User: The target is an insect profilin: MTVFFLLQVSKEELAKLVQGFEKQDILTSSGVTLAGNRYIYLSGTDRVIRAKLGKVGVHCMKTTQAVVVSLYEDPIQPQQAASVVEKLGDYLITCGY
The starting design is an antibody Fv: VH: QVQLQESGPGLVAPSQSLSITCTVSGFSLTSYVVNWVRQPPGKGLEWLGMILLSGKTGYNSALKSRLSISKDNSKSQVFLKMNSLHTDDTARYYCARDNLLRLDYWGQGTTLTVSS VL: DIVLTQSPASLSASVGETVTITCRASGNLFFPVAWYQQKQGKSPQLLVYSTSTLADGVPSRFSGSGSGTQYSLKINSLQPEDFGSYYCQHHGPFSVTFGGGTKLEIK

Predicted structure:
């Protein structure tokens, strides 16, 4: 099952997640918190964060104004979630978001 | 506070062209996409097109040959032009602000009647 | 092109009832569904976005849900101000599609 969120980077409740794209040690120590669940940080770049809690995976992509988030689990593979999230993120970048 | 207001001719004869202006305030056209949507009397919403921050446009494929959307960022105005009007183009025309792919603010709309 | 099919097209209900409006997509969605409310004689207003997130000021008696090609808007304990028309919406690449609408009338 795949669930998408399109989150504004300016929202205060997302401050740690947004900062974690630049300072990833914030997320390795505190995890990735979404909707009250704390996911274990796996990897990331300045644009992408991956995390997991049990069988639920998380793929995040940051744009200028938004963070695109997918929650997924079997049979959806991490690469499939990445493809969907990053296509949406690329379109947002094209829009200027 | 965010506002959008449409202004247009009200009544136009068939085969002529429509020009509607959307004047916006409380936000910059360099920061938000704007969409055009129409609604015929008693019917549902029909998307017409969008103009991106860059000025690039997208159009409803069924209407694309007759539509043109442009803007003047310095005047805070978005323009809709539609050629070759038919009576079926009678509708209320809205502009709406697009905020991260959702239409969060709408104008009051302006009615266009296409009649002889 | 994605087609959104709403059902029912019209619905009569009493104040205090719970109603559900559905939106079915003809294929996989590029972006999660949004819902708009339009009261008689007024402009549409954003109600729900990203499937289930309520827009600012929207009462908690509204809830959105769905995944894949099936999406729903639920209104618990209908109030007099809830009567009007409801539209689902999909935002694709360089395109937007609305459902055909659901008119909610007082019984």
How does it sit?

Advisor: Its heavy chain (HC) and light chain (LC), each numbered sequentially, meet both ends of the target. HC Val33, Leu52, Leu53 and Asp98 gather around target Cys95, Gly96 and Tyr97. HC Leu101 and LC Phe30, His91, Pro93 and Phe94 lie against the helix bearing target Tyr91, while HC Leu100 and LC Phe31 and Pro32 reach the N-terminal stretch. All structures and outcomes here are computed predictions, not laboratory measurements.

User: What does HC Leu100→Phe do in the first trial?

Advisor: The leucine rests against target Leu6, Gln8, Ala66 and Tyr97. The mutation is predicted to be severely damaging, and no reliable pose emerges. This design may be unable to accommodate the larger ring.

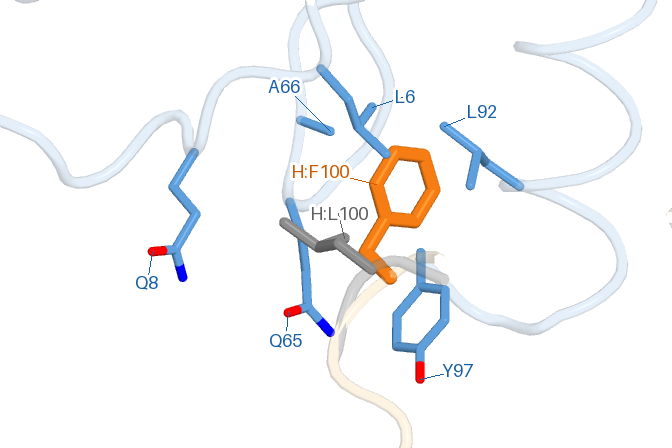
HC Leu100→Phe overlaid on the parent's pose near target Leu6, Gln8, Ala66 and Tyr97, with the old side chain gray, the new one orange and target residues blue. Here and below, any dashes link polar atoms that lie close in one sampled model; the text follows the consensus of the predictions, so the two can differ.

User: And LC Phe31→Leu?

Advisor: Phe31 contacts target Leu6 and Leu88. The variant scores far below the parent and cannot be placed with confidence. Leucine is also hydrophobic, so the ring's breadth probably matters.

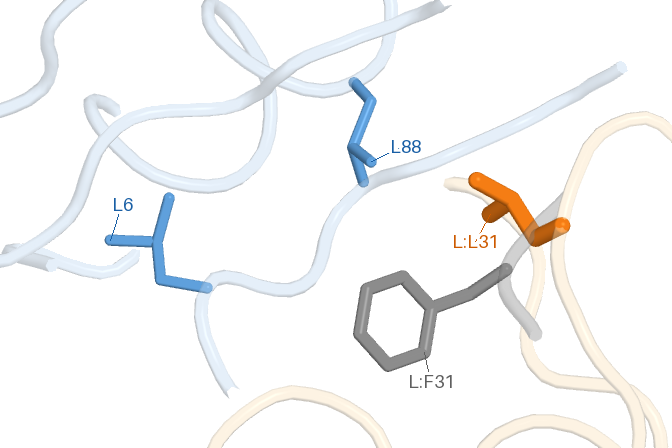
LC Phe31→Leu beside target Leu6 and Leu88.

User: What about HC Asp98→Pro?

Advisor: Asp98 hydrogen-bonds to target Tyr97 through both backbone and side chain. Proline is expected to hurt badly, leaving the docking uncertain. It removes the carboxylate and constrains the backbone, either of which could disrupt those bonds.

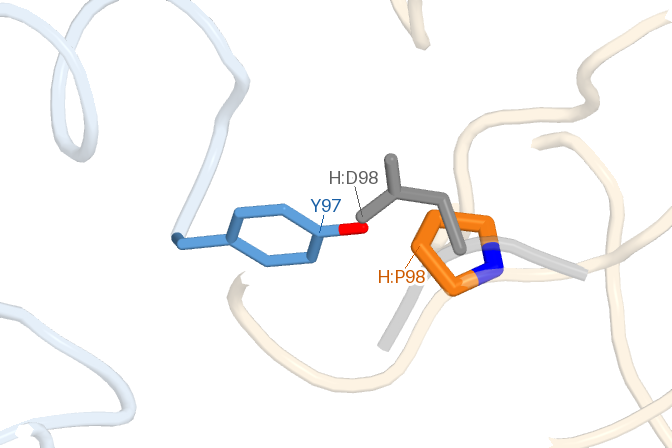
HC Asp98→Pro overlaid on the parent's pose near target Tyr97.

User: How does HC Leu100→Ser fare?

Advisor: This replaces the leucine lying among target Leu6, Gln8, Ala66 and Tyr97, and it scores far below the parent. No dependable pose is found, perhaps because a small polar group leaves that space unfilled.

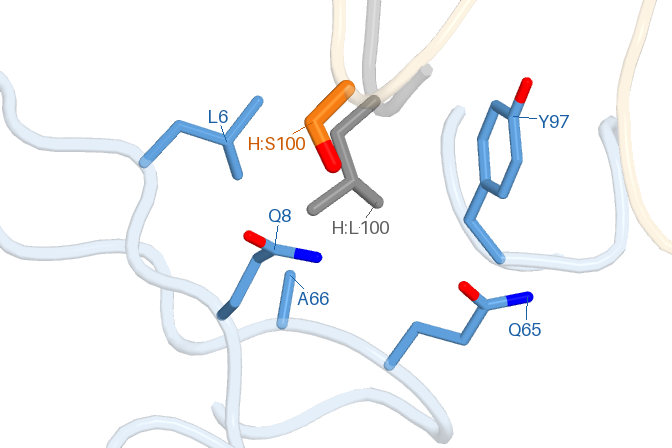
HC Leu100→Ser overlaid on the parent's pose near target Leu6, Gln8, Ala66 and Tyr97.

User: And HC Asp98→Ser?

Advisor: Again the hydrogen-bonding partner of target Tyr97 changes. The mutation is predicted to be severely damaging, with no settled pose. Serine lacks proline's rigidity, so the two trials together suggest that aspartate's reach or charge matters.

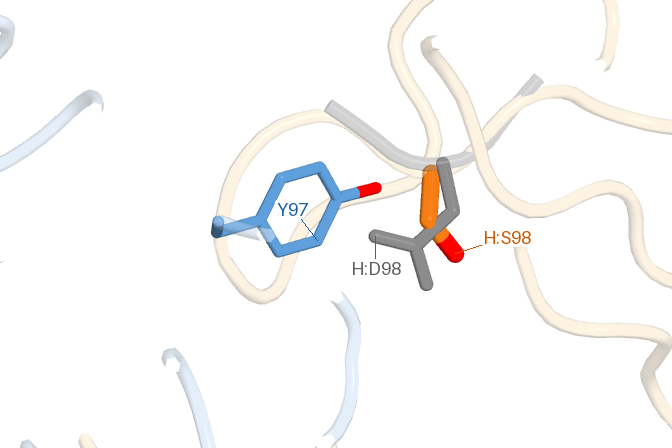
HC Asp98→Ser overlaid on the parent's pose near target Tyr97.

User: What happens with HC Leu52→Ile?

Advisor: Leu52 leans on target Cys95. The swap is predicted to be advantageous and becomes the parent. Isoleucine reaches target Thr94 as well, and neighboring HC Leu53 gains contact with target Cys95 and Tyr97. Branching nearer the backbone seems to suit the end of this helix.

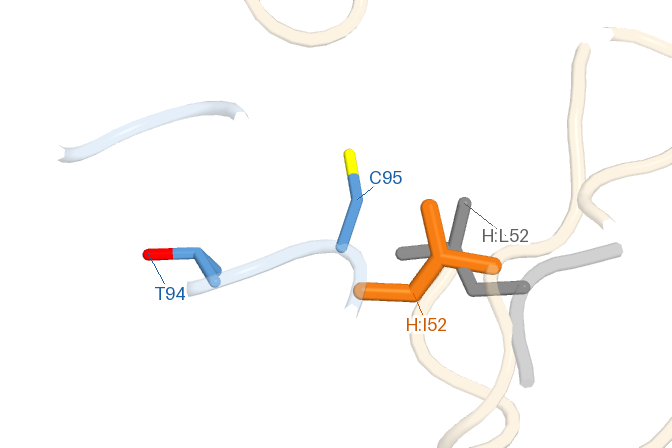
HC Leu52→Ile beside target Thr94 and Cys95.

User: What about LC Ser50→Asn?

Advisor: Ser50 only grazes target Phe5 and Leu6. Asparagine scores level with the parent and is not kept. It merely brushes target Phe5 and Leu7, apparently too short to gain a hold.

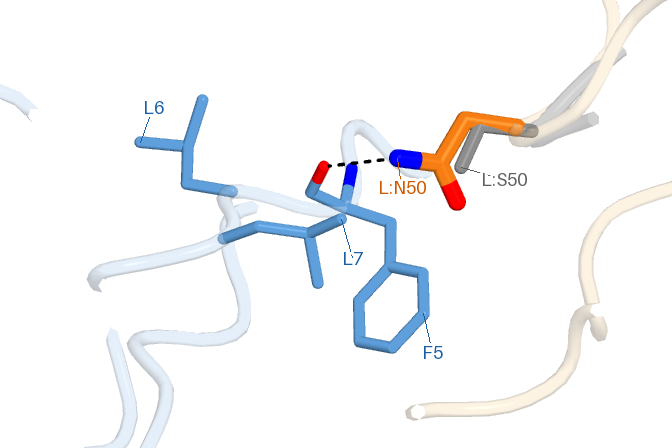
LC Ser50→Asn near target Phe5, Leu6 and Leu7.

User: And HC Arg102→Phe?

Advisor: Arg102 makes only glancing contact with target Leu6. The mutation is expected to hurt. The ring finds no consistent partner on the target, and so small a contact change does not explain the decline.

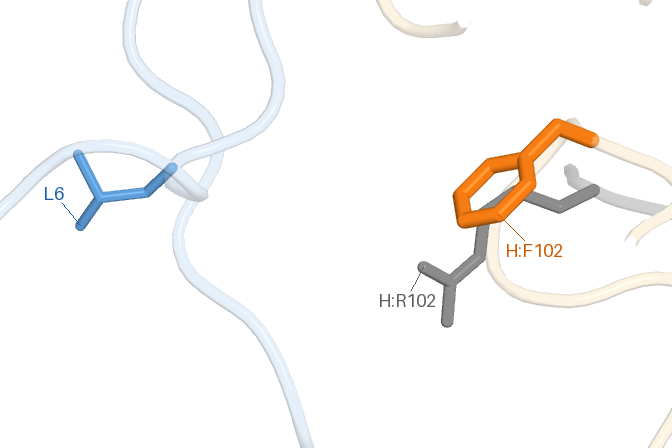
HC Arg102→Phe near target Leu6.

User: How does HC Ile52→His compare?

Advisor: Ile52 sits against target Thr94 and Cys95. Histidine falls far below the parent, without a trustworthy pose. A flat, polar ring probably fits poorly where aliphatic side chains nestle.

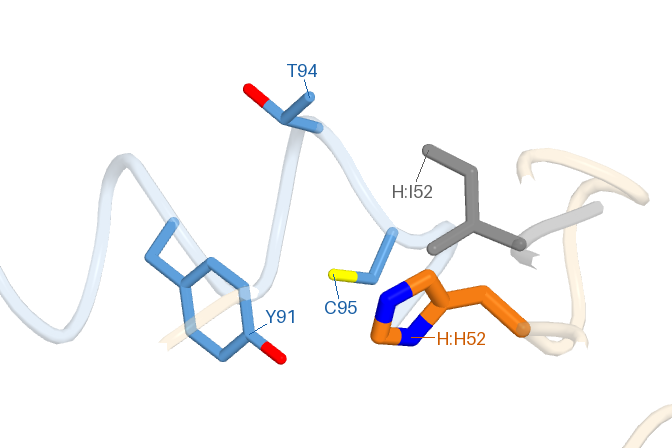
HC Ile52→His near target Tyr91, Thr94 and Cys95.

User: What does HC Arg102→Tyr do?

Advisor: This replaces the arginine that skims target Leu6, and is predicted to be damaging. Tyrosine makes no lasting target contact. HC Val33 gains target Cys95, but HC Leu53 loses target Tyr97 and LC Phe31 loses a contact the parent makes with target Tyr91. An aromatic ring here may disturb the surrounding loops.

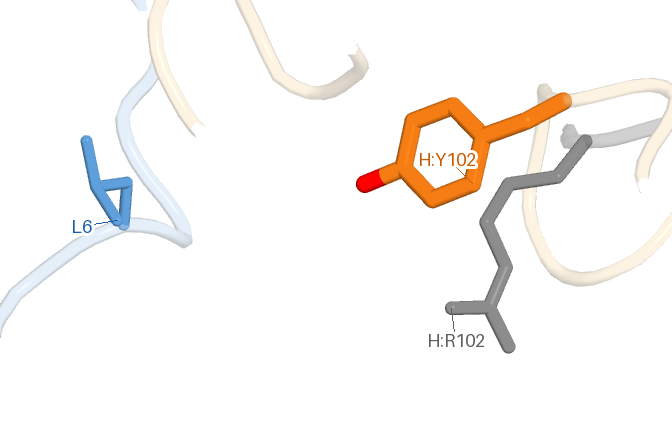
HC Arg102→Tyr near target Leu6.

User: And HC Leu53→Phe?

Advisor: Leu53 covers target Cys95, Gly96 and Tyr97. Phenylalanine is predicted to be tolerated, and the parent stays. It covers the same residues while HC Val33 picks up target Cys95, so the extra bulk seems to fit without adding much.

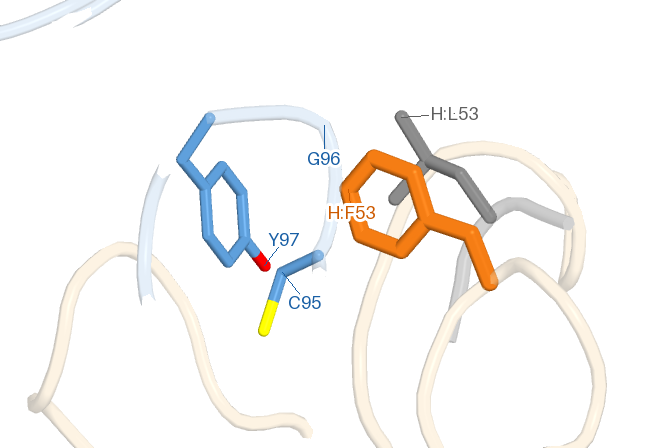
HC Leu53→Phe beside target Cys95, Gly96 and Tyr97.

User: What about LC Gly92→Gln?

Advisor: Gly92 hardly meets target Tyr91. The variant scores above the parent and replaces it. Glutamine is just as peripheral, but LC His91 now hydrogen-bonds to target Tyr91, and HC Leu53 trades packing on target Cys95 for a backbone-to-backbone hydrogen bond. LC Ser67 gains target Met1, while LC Phe31 loses target Tyr91. The benefit looks indirect, possibly from steadying the loop by replacing a flexible glycine.

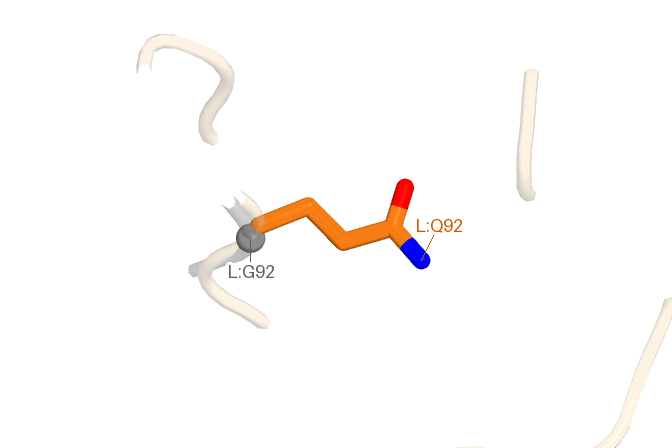
LC Gly92→Gln, with no target residue near enough to be drawn.

User: And LC Phe94→Arg?

Advisor: Phe94 lies against target Tyr91 and Thr94, and its backbone hydrogen-bonds to that tyrosine. Arginine is expected to hurt. The bond survives and LC Phe31 regains target Tyr91, but the packing at this position disappears and HC Ile52 loses target Thr94. The ring likely provides a surface that a flexible, charged chain cannot.

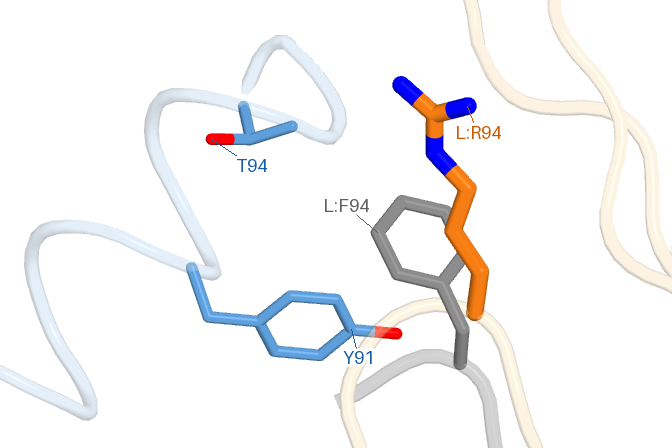
LC Phe94→Arg beside target Tyr91 and Thr94.

User: What does HC Leu100→Phe do in the current parent?

Advisor: Leu100 now touches target Gln8, Ala66 and Tyr97. This time the mutation is predicted to be tolerated, though it is not kept. The ring contacts target Thr2, Gln65, Ala66 and Tyr97, and LC Pro32 shifts from target Leu88 to Phe4. With HC Ile52 and LC Gln92 present, the interface may be better able to adjust, so the earlier result does not rule out a ring here.

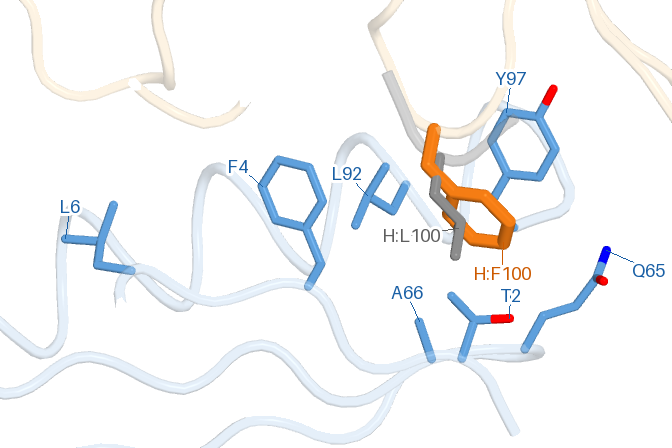
HC Leu100→Phe among target Thr2, Phe4, Gln65, Ala66 and Tyr97.

User: How about HC Arg102→Val?

Advisor: Arg102 still just grazes target Leu6. Valine scores about even with the parent, which is retained. It has no stable target contact, while HC Asp98 regains its side-chain hydrogen bond to target Tyr97 and LC Ser67 loses target Met1. The charge seems dispensable. Bulk may explain the aromatic results, although those trials use an earlier parent.

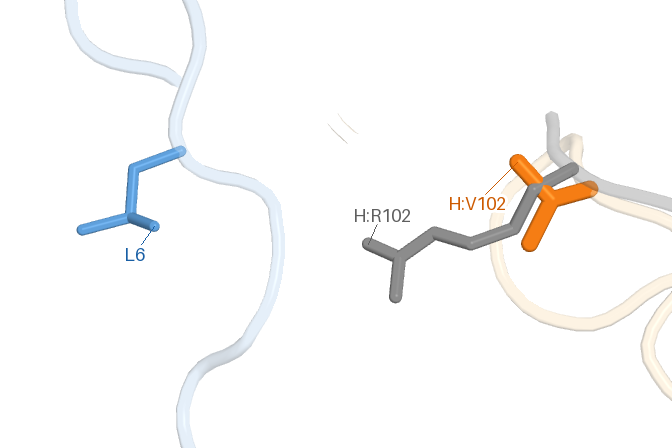
HC Arg102→Val near target Leu6.

User: And LC Ser50→Lys?

Advisor: In this parent, Ser50 hydrogen-bonds to the backbone of target Leu6. Lysine is expected to help and is carried forward. It lies along target Thr2, Phe4 and Leu7 and hydrogen-bonds to the backbone of target Val3. Among nearby shifts, LC Phe31 regains target Tyr91 and LC Pro32 moves from target Leu88 to Phe4. Lysine's length probably lets it both pack and bond where serine and asparagine fall short.

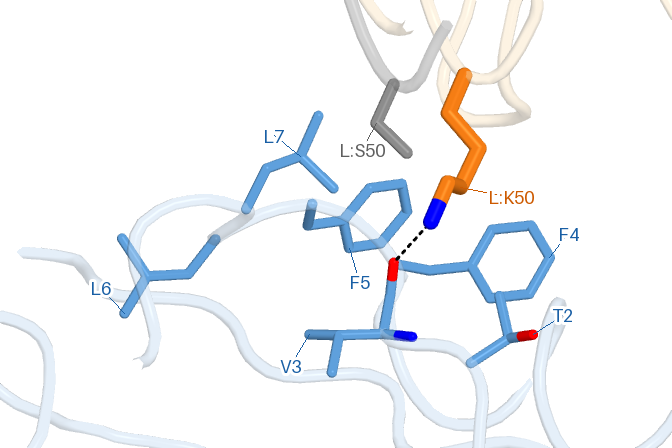
LC Ser50→Lys beside target Thr2 through Leu7.

User: What happens with LC Phe31→Gln?

Advisor: Phe31 now spans target Lys87, Leu88 and Tyr91. The variant scores below the parent. Glutamine keeps only target Leu88, while LC Pro32 loses target Phe4, LC Lys50 loses target Thr2 and HC Leu100 loses target Gln65. As with leucine, the likely shortfall is the missing broad aromatic face.

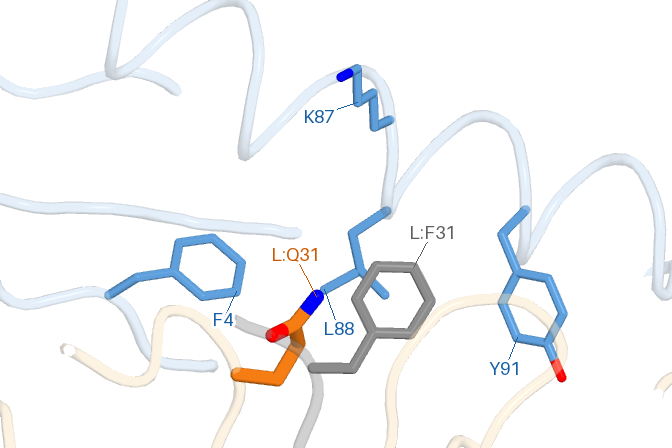
LC Phe31→Gln near target Phe4, Lys87, Leu88 and Tyr91.

User: And LC Lys50→Gly?

Advisor: Lys50 runs along target Thr2, Phe4 and Leu7 and bonds to the backbone of target Val3. Removing its side chain is predicted to be damaging. Glycine only brushes target Phe4, LC Pro32 loses that residue, and LC Pro93 loses target Lys87. This supports the inference that lysine's reach holds the N-terminal strand.

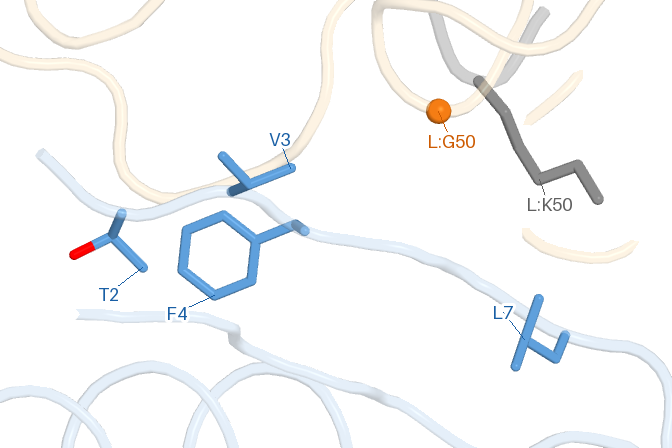
LC Lys50→Gly near target Thr2, Val3, Phe4 and Leu7.

User: Which design comes out best overall?

Advisor: The one combining HC Leu52→Ile, LC Gly92→Gln and LC Ser50→Lys. It scores far above the start and has a confidently predicted interface, though whether it really binds is unknown.

Its sequence is: VH: QVQLQESGPGLVAPSQSLSITCTVSGFSLTSYVVNWVRQPPGKGLEWLGMIILSGKTGYNSALKSRLSISKDNSKSQVFLKMNSLHTDDTARYYCARDNLLRLDYWGQGTTLTVSS VL: DIVLTQSPASLSASVGETVTITCRASGNLFFPVAWYQQKQGKSPQLLVYKTSTLADGVPSRFSGSGSGTQYSLKINSLQPEDFGSYYCQHHQPFSVTFGGGTKLEIK

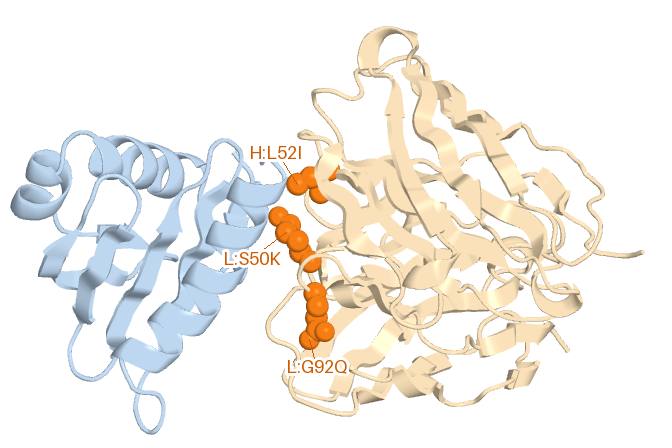
The whole final complex, with the target pale blue, the binder pale orange and the side chains that differ from the start as orange spheres.

User: What does this target want from a binder?

Advisor: The predictions favor hydrophobic cover over the helix around target Tyr91, with aromatic rings at LC 31 and LC 94, supported by HC Leu101 and a hydrogen bond from LC His91. Glutamine at LC 92 seems to help indirectly.

At the target's C-terminus, they favor isoleucine at HC 52 against Thr94 and Cys95. Target Tyr97 is best served by aspartate at HC 98 and sizeable hydrophobic side chains at HC 53 and HC 100. Leucine suits both, while phenylalanine at HC 100 depends on the background. Along the target's N-terminal strand, they favor lysine at LC 50, long enough to pack and reach the backbone.

They disfavor leucine or glutamine at LC 31, arginine at LC 94, glycine at LC 50, histidine at HC 52, proline or serine at HC 98, serine at HC 100, and phenylalanine or tyrosine at HC 102.